Nanobody mutants against a YlxR family protein

The target is a YlxR family protein from a Chloroflexota bacterium.

Target sequence: MQLAEPERTCVGCRQVKPKRELVRVVATETGAEADLSGRRPGRGAYLCRQDVCWREAARRRSLDRALHLKLDSNDWSRLRAGILTELSSQAR

Starting nanobody, numbered sequentially rather than by an antibody scheme: QLQLVESGGGLVQAGGSLRLSCTASGSTWVMGWFRQGPGKEREFVAVIVVSGGSTYYVDSVKGRFTISRDNAKNTLYLQMNSLKSEDTAVYYCAAGSPSDFLRAYWGKGTRVTVSS

Computed backbone of the complex, before any changes:
């Protein structure tokens, strides 16, 4: 018997995947931010760890719809910078 | 395993310019520069998204620093102009793997010292 594992839909490719395989993006007062802990409050959406899904979400504006935001190219760059920043603070 | 090699650091007078380089050994989806000053935590400087070339900078370097990339050489650049003593730091190249965004790779860093 397999234990239940939370699943979410990637807004880029529309596939259902285990939550831990996805990046949560949360709406904040200043826009969209990556939420690697999964604990940040706010409206969230999920994307695969793969670049193709992020490009598709930008093209279709599916992240915008899921978060109820309007994201421009600067917002997407800031979001990606935030991932690198969070990874740098989690030293291995 | 993605490897990043920085170069171009050195000693420069305030008001001067310096260009940093970082060569990546493989595919990347995002590349960026971070820096760590004496007694400070590592901080974000600039990022470029490889596909499409979108860029983002921390406010303190806007108008002075320019990030760019030569796709043919797989090389990232940071042109630093109007340097200030507060820019003194070890500058690190960072990159994300296109196959896993939660894997970041780091260079060993290149030292920039800005003297008055």
């Amino acid at each position: 018997m397999q234990l239940a594992e939370p699943e979410r839909t990637c807004v880029g490719c529309r596939q259902v995947k285990p939550k831990r395989e996805l990046v949560r993006v949360v709406a904040t007062e200043t826009g969209a931010e990556a939420d690697l802990s999964g604990r940040r409050p706010g409206r969230g959406a999920y994307l695969c760890r793969q670049d193709v899904c992020w490009r598709e979400a930008a093209r279709r504006r599916s992240l915008d719809r899921a978060l109820h935001l309007k994201l421009d190219s600067n917002d997407w760059s800031r979001l990606r910078a935030g991932i690198l920043t969070e990874l740098s603070s989690q030293a291995r | 395993q993605l490897q990043l090699v920085e170069s171009g650091g050195g000693l420069v007078q305030a008001g001067g310019s310096l260009r940093l380089s970082c060569t990546a050994s493989g595919s990347t989806w995002v590349m960026g520069w971070f820096r760590q000053g004496p007694g400070k935590e590592r901080e974000f400087v600039a990022v470029i998204v490889v596909s499409g070339g979108s860029t983002y900078y921390v406010d303190s370097v806007k108008g002075r620093f320019t990030i760019s990339r030569d796709n043919a050489k797989n090389t990232l650049y940071l042109q630093m102009n109007s340097l200030k003593s507060e820019d003194t730091a070890v500058y690190y190249c960072a990159a994300g793997s296109p196959s896993d965004f939660l894997r970041a790779y780091w260079g060993k860093g290149t030292r920039v010292t800005v003297s008055s």

All structures and binding effects described here are computed predictions, not measurements.

1. Problem: The first mutant has aspartate in place of binder Leu102, which rests against target Leu36 and Arg49. What does this do to the interaction? Solution: Nothing notable; the predicted interaction holds, and the starting design remains the baseline. Asp102 only grazes target Leu87 and Gln90, while binder Trp29 picks up contact with target Arg49. The leucine's packing appears dispensable.

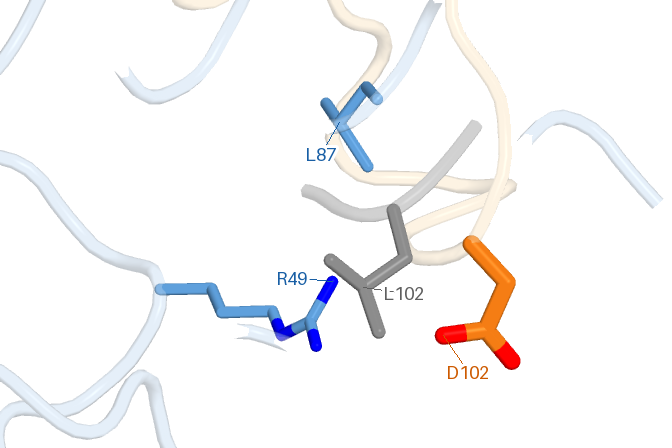
Aspartate in place of Leu102 near target Arg49 and Leu87, with the old binder overlaid on the new pose (old side chain gray, new one orange, target residues blue). The close-ups each come from a single predicted structure, whose polar contacts are dashed; some don't hold up in repeat predictions, and the text doesn't count them.

2. Problem: Alanine replaces binder Ser54, which brushes target Ser77, and leucine replaces binder Gly96, which hardly reaches target Leu84. Should this mutant be considered a downgrade? Solution: No, it is a large predicted upgrade, and both mutations enter the baseline. Ala54 stays peripheral, while Leu96 lies against target Ile83 and Leu84. Binder Trp29 gains a hydrogen bond to target Asp51 and contact with target Trp54, and binder Val30 meets target Arg80. Leucine plausibly fills a gap beside a nonpolar helix surface, though neither mutation is tested alone.

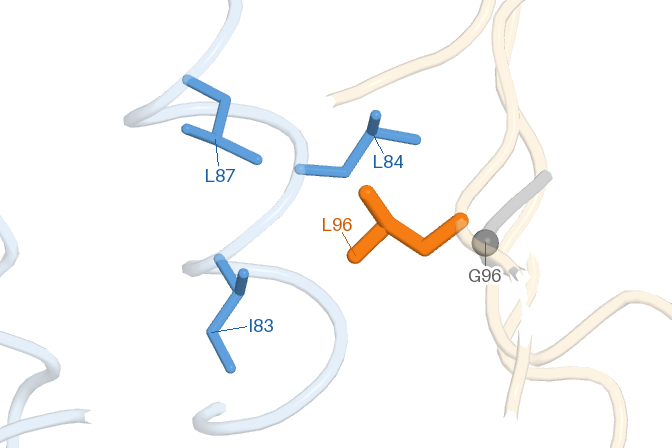
Leucine in place of Gly96, with target Ile83, Leu84 and Leu87.

3. Problem: Binder Ala104 lies just within reach of target Leu84 and Leu87. Would methionine in its place make a weaker binder? Solution: Not weaker, just about equivalent in the prediction, so the baseline stands. Met104 nestles against target Leu84, Leu87 and Ser88. Among other shifts, binder Asp100 gains a salt bridge to target Arg49, while binder Phe34 loses target Thr85. The added contacts bring no evident benefit.

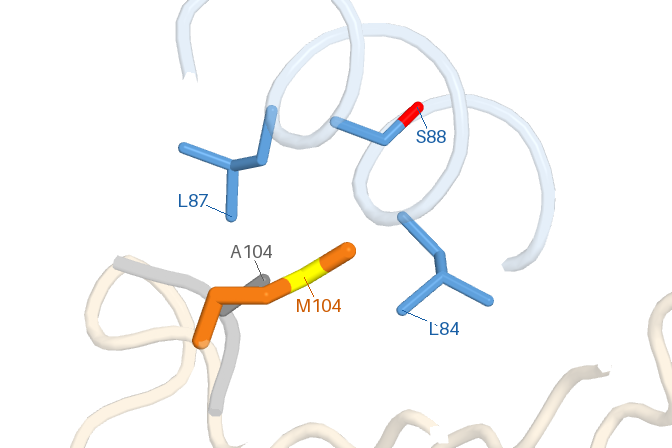
Methionine in place of Ala104, with target Leu84, Leu87 and Ser88.

4. Problem: This mutant has histidine in place of binder Trp29 and alanine in place of binder Leu102. The tryptophan hydrogen-bonds to target Asp51 and lies against target Asp51, Trp54, Arg80 and Ile83; the leucine meets target Arg49 through packing and a backbone hydrogen bond. Which label fits: beneficial, detrimental or neutral? Solution: Neutral, as modelled, and neither mutation is kept. His29 loses target Trp54 and Ile83 but hydrogen-bonds to both Asp51 and Arg80. Ala102 still touches target Arg49, to which binder Asp100 adds a salt bridge and a backbone hydrogen bond. These polar gains may offset the lost packing.

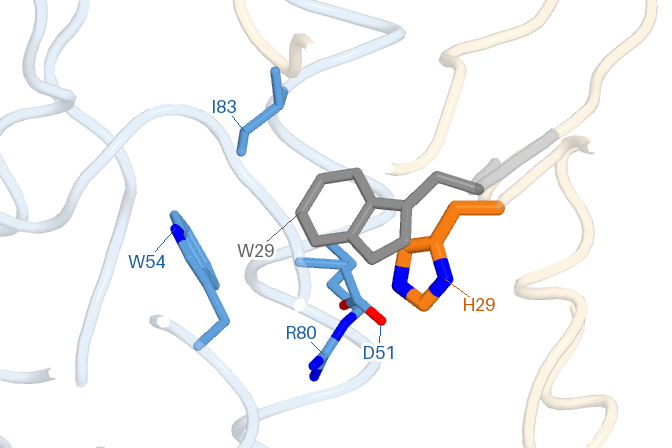
Histidine in place of Trp29, with target Asp51, Trp54, Arg80 and Ile83.

5. Problem: Binder Val49 sits against Ser77, Arg80 and Ala81 on a target helix. Does threonine in its place hurt binding? Solution: Yes, it hurts predicted binding badly, and valine stays. Thr49 retains only target Arg80, and binder Pro98 and Phe101 lose their backbone hydrogen bonds to target Asp51 and Arg49, respectively. Threonine has nearly valine's shape, so the likely cost is putting a hydroxyl where a methyl group fits against the helix.

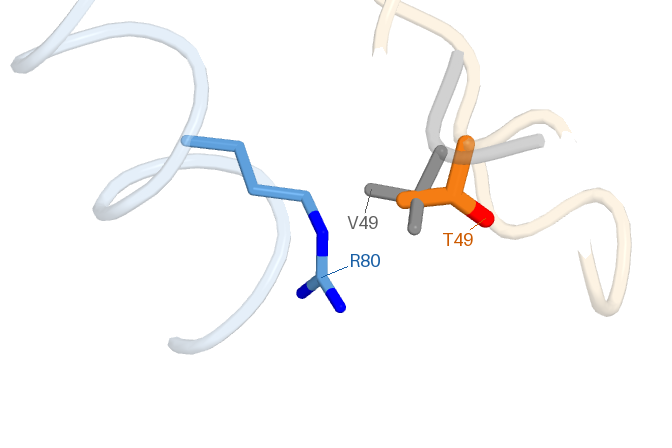
Threonine in place of Val49 near target Arg80, with the old binder overlaid on the new pose.

6. Problem: Binder Ala94 makes glancing contact with target Leu84. What does methionine in its place do to the interaction? Solution: It is predicted to loosen the interaction greatly, and the baseline is unchanged. The mutant cannot be placed reliably on the target, so its contacts are unknown. Perhaps there is too little room here for a long side chain.

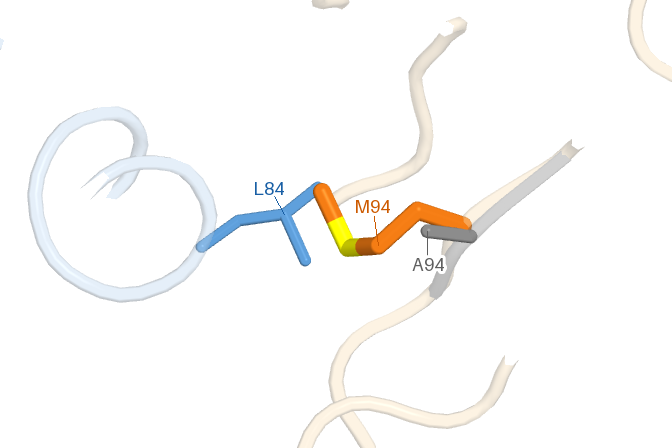
Methionine in place of Ala94 near target Leu84, with the mutant overlaid on the baseline's pose.

7. Problem: Binder Phe101 contacts target Val23, Arg49, Gln50, Trp54 and Ile83, and its backbone hydrogen-bonds to that of Arg49. Should glutamine in its place count as a downgrade? Solution: Yes, a large predicted downgrade, which is not carried forward. Gln101 touches target Arg49 and hydrogen-bonds to its backbone but gives up the other partners. Binder Trp29 also loses its bond to target Asp51 and its contact with target Ile83. A polar amide seems poorly suited to this partly nonpolar patch.

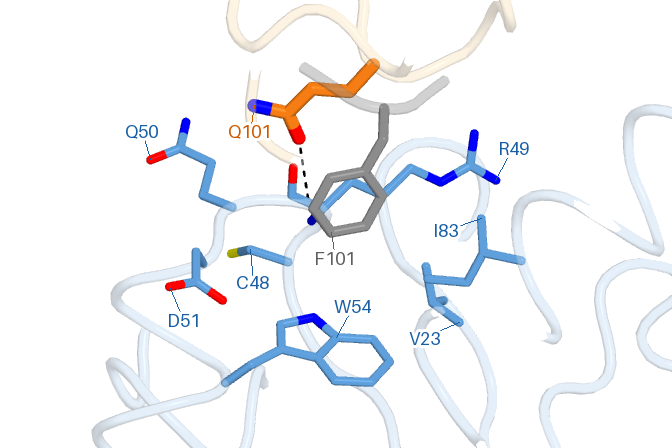
Glutamine in place of Phe101, with target Val23, Arg49, Gln50, Trp54 and Ile83.

8. Problem: Proline replaces binder Trp29, which spans target Asp51, Trp54, Arg80 and Ile83, and aspartate replaces binder Leu102, which leans on target Arg49. Might this make a weaker binder? Solution: Yes, a weaker binder is expected, so the baseline holds. Pro29 reaches only target Asp51, and binder Leu96 loses target Leu84, although Asp102 forms a salt bridge with target Arg49. Since that aspartate alone is neutral in the starting design, the proline is the likelier cause, through lost packing or a constrained backbone.

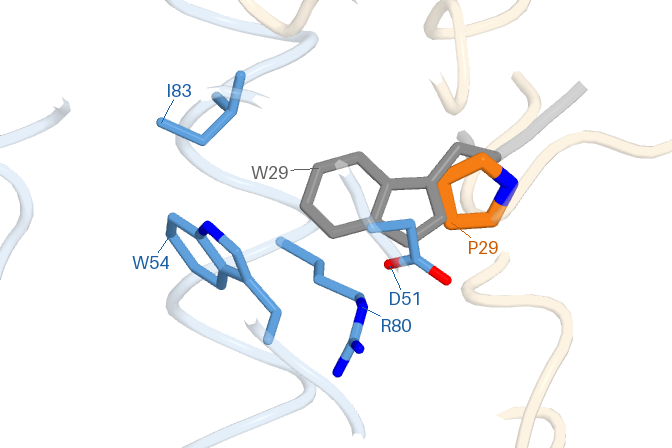
Proline in place of Trp29, with target Asp51, Trp54, Arg80 and Ile83.

9. Problem: Binder Tyr56 covers target Ser77, Arg78 and Ala81 and hydrogen-bonds to the backbone of Arg78. Is histidine in its place beneficial, detrimental or neutral? Solution: Strongly detrimental in the prediction, so tyrosine remains. His56 keeps only target Ser77, and a new contact between binder Leu102 and target Leu36 does not compensate. The shorter, more polar side chain probably cannot cover this helical turn or reach the backbone as tyrosine does.

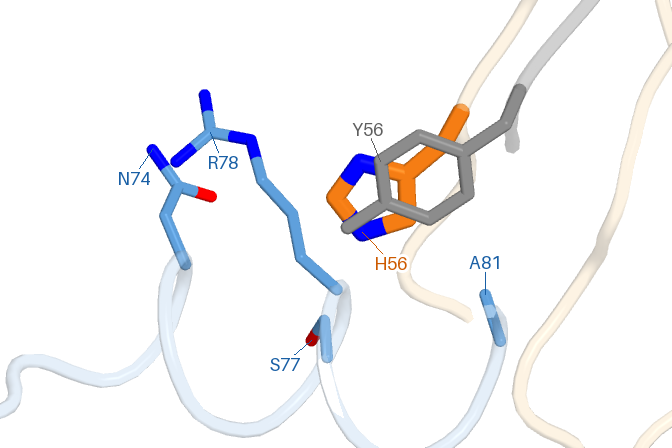
Histidine in place of Tyr56, with target Asn74, Ser77, Arg78 and Ala81.

10. Problem: Tyrosine takes the place of binder Trp29, the partner of target Asp51, Trp54, Arg80 and Ile83, and phenylalanine that of binder Met31, which skims target Leu84. Does the pair hurt binding? Solution: Yes, computed binding suffers, and both are set aside. Tyr29 hydrogen-bonds to target Asp51 and Arg80 but misses Trp54 and Ile83, while Phe31 remains marginal. His29 makes the same contacts in a neutral mutant, so these alone do not explain the decline; ring shape or the mutation at 31 may matter.

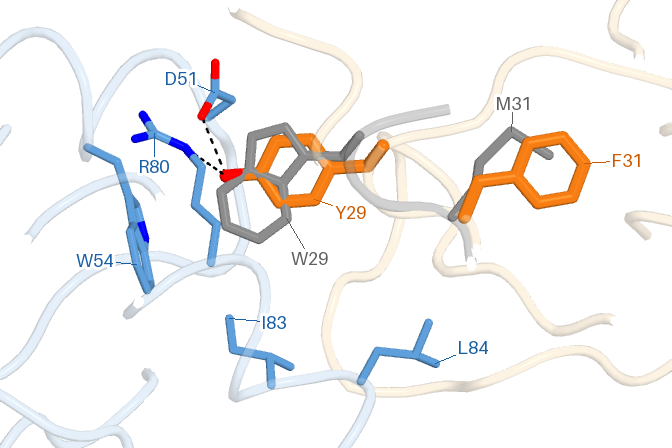
Tyrosine in place of Trp29 and phenylalanine in place of Met31, with target Asp51, Trp54, Arg80, Ile83 and Leu84.

11. Problem: Phenylalanine replaces binder Trp29, which bonds to target Asp51 and touches target Trp54, Arg80 and Ile83, and arginine replaces binder Leu102 beside target Arg49. What happens to the interaction? Solution: The modelled interaction loosens sharply, leaving the baseline as it is. Phe29 touches only target Asp51 and Arg80, with no hydrogen bond. Arg102 still meets target Arg49 but brings a positive charge near target Arg20. Lost tryptophan contacts and charge repulsion could both contribute, and their effects cannot be separated.

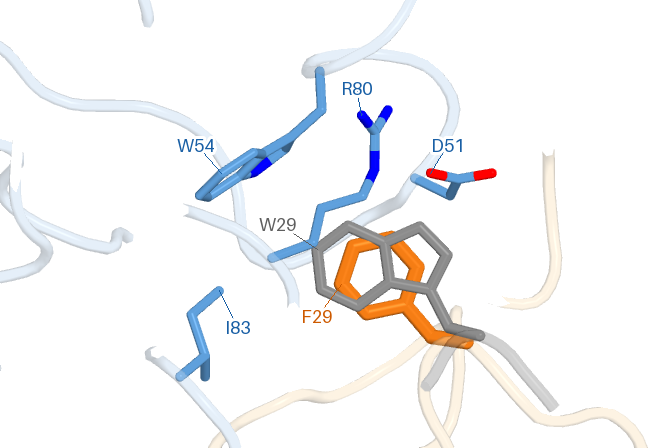
Phenylalanine in place of Trp29, with target Asp51, Trp54, Arg80 and Ile83.

12. Problem: This mutant has valine in place of binder Phe101, which sits among target Val23, Arg49, Gln50, Trp54 and Ile83. Should we consider it a downgrade? Solution: No, it is a predicted upgrade and becomes the baseline. Val101 keeps the backbone hydrogen bond with target Arg49 and packs against just Arg49 and Trp54. Binder Ser99 gains a backbone hydrogen bond to target Gln50, while binder Pro98 and Ala94 settle against target Asp51 and Leu84, respectively. A compact nonpolar side chain may let the surrounding loop seat better despite having fewer partners itself.

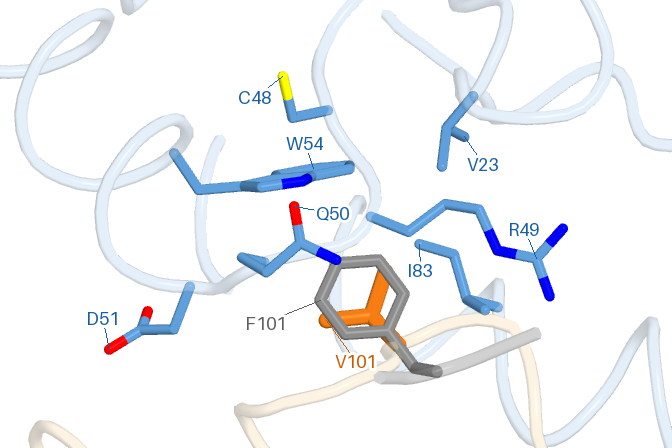
Valine in place of Phe101, with target Val23, Arg49, Gln50, Asp51, Trp54 and Ile83.

13. Problem: Isoleucine replaces binder Pro98, which touches target Asp51 and pairs with its backbone, and tryptophan replaces binder Val101, which contacts target Arg49 and Trp54. Is the result a weaker binder? Solution: Yes, much weaker by prediction, and neither mutation is retained. Ile98 only brushes target Arg49. Trp101 contacts target Arg49, Gln50, Asp51 and Trp54, but both positions lose their backbone hydrogen bonds, and binder Tyr56 loses its bond to target Arg78. Added bulk, the loss of proline's rigidity, or both may unseat the loop.

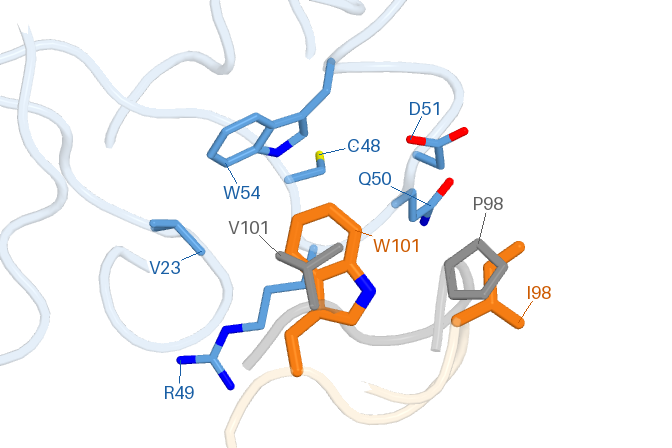
Isoleucine in place of Pro98 and tryptophan in place of Val101, with target Arg49, Gln50, Asp51 and Trp54.

14. Problem: Phenylalanine replaces binder Met31, scarcely in contact with target Leu84, and alanine replaces binder Val49, which presses on target Ser77, Arg80 and Ala81. Is this beneficial, detrimental or neutral? Solution: Detrimental, as computed, so the baseline stands. Phe31 has no lasting target contact, and Ala49 hardly reaches target Arg80. Binder Val30 and Phe44 lose packing on the same helix, and binder Tyr56 loses its hydrogen bond. Alanine is plausibly too small, but Phe31 appears in another unfavorable pair and may share the blame.

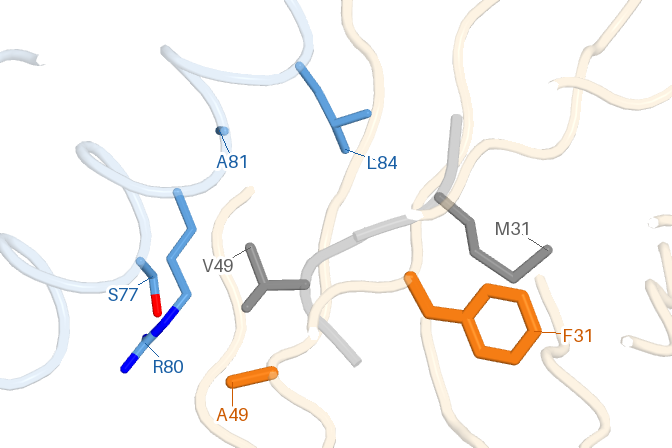
Alanine in place of Val49 and phenylalanine in place of Met31, with target Ser77, Arg80, Ala81 and Leu84.

15. Problem: Binder Trp29 still hydrogen-bonds to target Asp51 and rests on target Trp54, Arg80 and Ile83. Does aspartate in its place hurt binding? Solution: Yes, predicted binding falls steeply, and tryptophan stays. Asp29 forms a salt bridge with target Arg80 but sits near the negative charge of target Asp51. Binder Pro98 loses its packing on that aspartate, and binder Ser99 its bond to target Gln50. Repulsion and the missing ring probably outweigh the new ion pair.

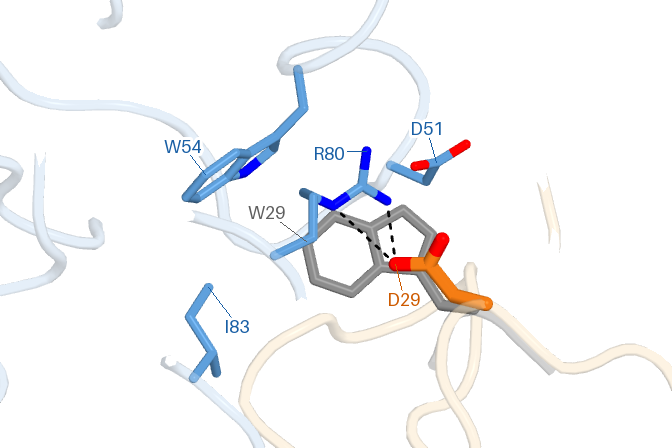
Aspartate in place of Trp29, with target Asp51, Trp54, Arg80 and Ile83.

16. Problem: Binder Leu102 now lies against target Val23 and Arg49. What does tyrosine in its place do to the interaction? Solution: Little; the modelled interaction holds, and the baseline keeps leucine. Tyr102 retains both partners and adds target Leu36 and Ile83. With aspartate also tolerated in the starting design, packing at this position seems to count for little.

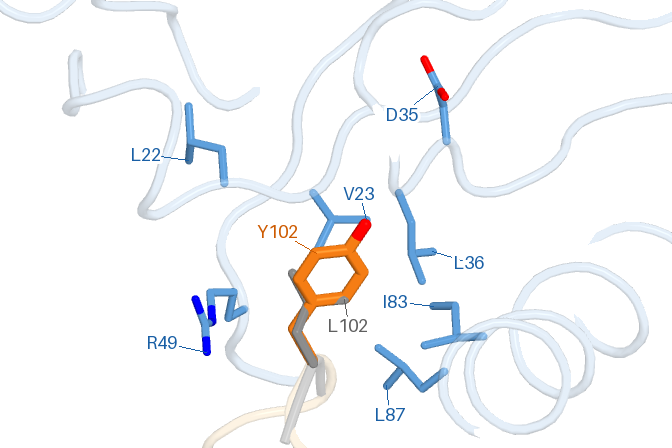
Tyrosine in place of Leu102, with target Val23, Leu36, Arg49 and Ile83.

The best design overall is mutant 12, with alanine in place of Ser54, leucine in place of Gly96 and valine in place of Phe101. It is predicted to bind far better than the start, and its interface is modelled with confidence.

Final sequence: QLQLVESGGGLVQAGGSLRLSCTASGSTWVMGWFRQGPGKEREFVAVIVVSGGATYYVDSVKGRFTISRDNAKNTLYLQMNSLKSEDTAVYYCAALSPSDVLRAYWGKGTRVTVSS

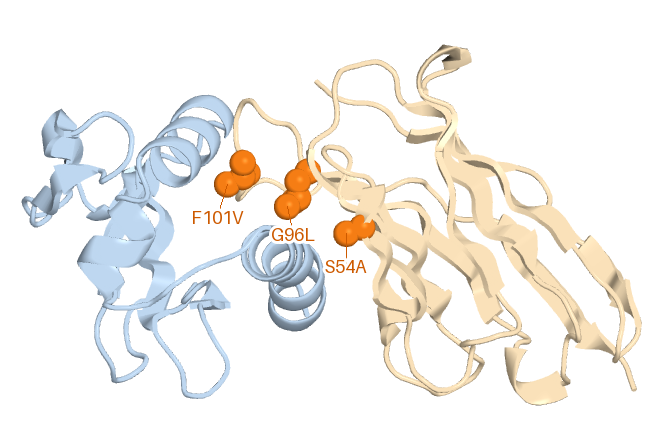
The final complex, with the target pale blue, the binder pale orange and the side chains that differ from the start as orange spheres.

Along the target helix that includes Ser77 to Ser88, the predictions favor closely fitted, largely nonpolar side chains. On the binder, that means valine at 49, tyrosine at 56 for both its ring and its hydrogen bond, a small alanine at 94, and leucine at 96, whose benefit is seen only together with Ala54. Binder Val30, Phe34, Phe44, Val47 and Trp106 also line this helix but are not varied.

At the target loop from Arg49 to Asp51, the predictions favor backbone pairing through binder Pro98, Ser99 and a compact, nonpolar Val101, alongside a salt bridge from binder Asp100. Binder Trp29 links this loop to the helix with a broad ring that also donates a hydrogen bond; only histidine, paired with Ala102, matches it.

The predictions argue against a negative charge at binder position 29, polar replacements at 49 or 101, histidine at 56 and a long side chain at 94. Less certainly, they disfavor Phe31, Arg102 and added bulk at 98 and 101, all tested only in pairs. Extra packing at binder positions 102 and 104 brings no predicted gain.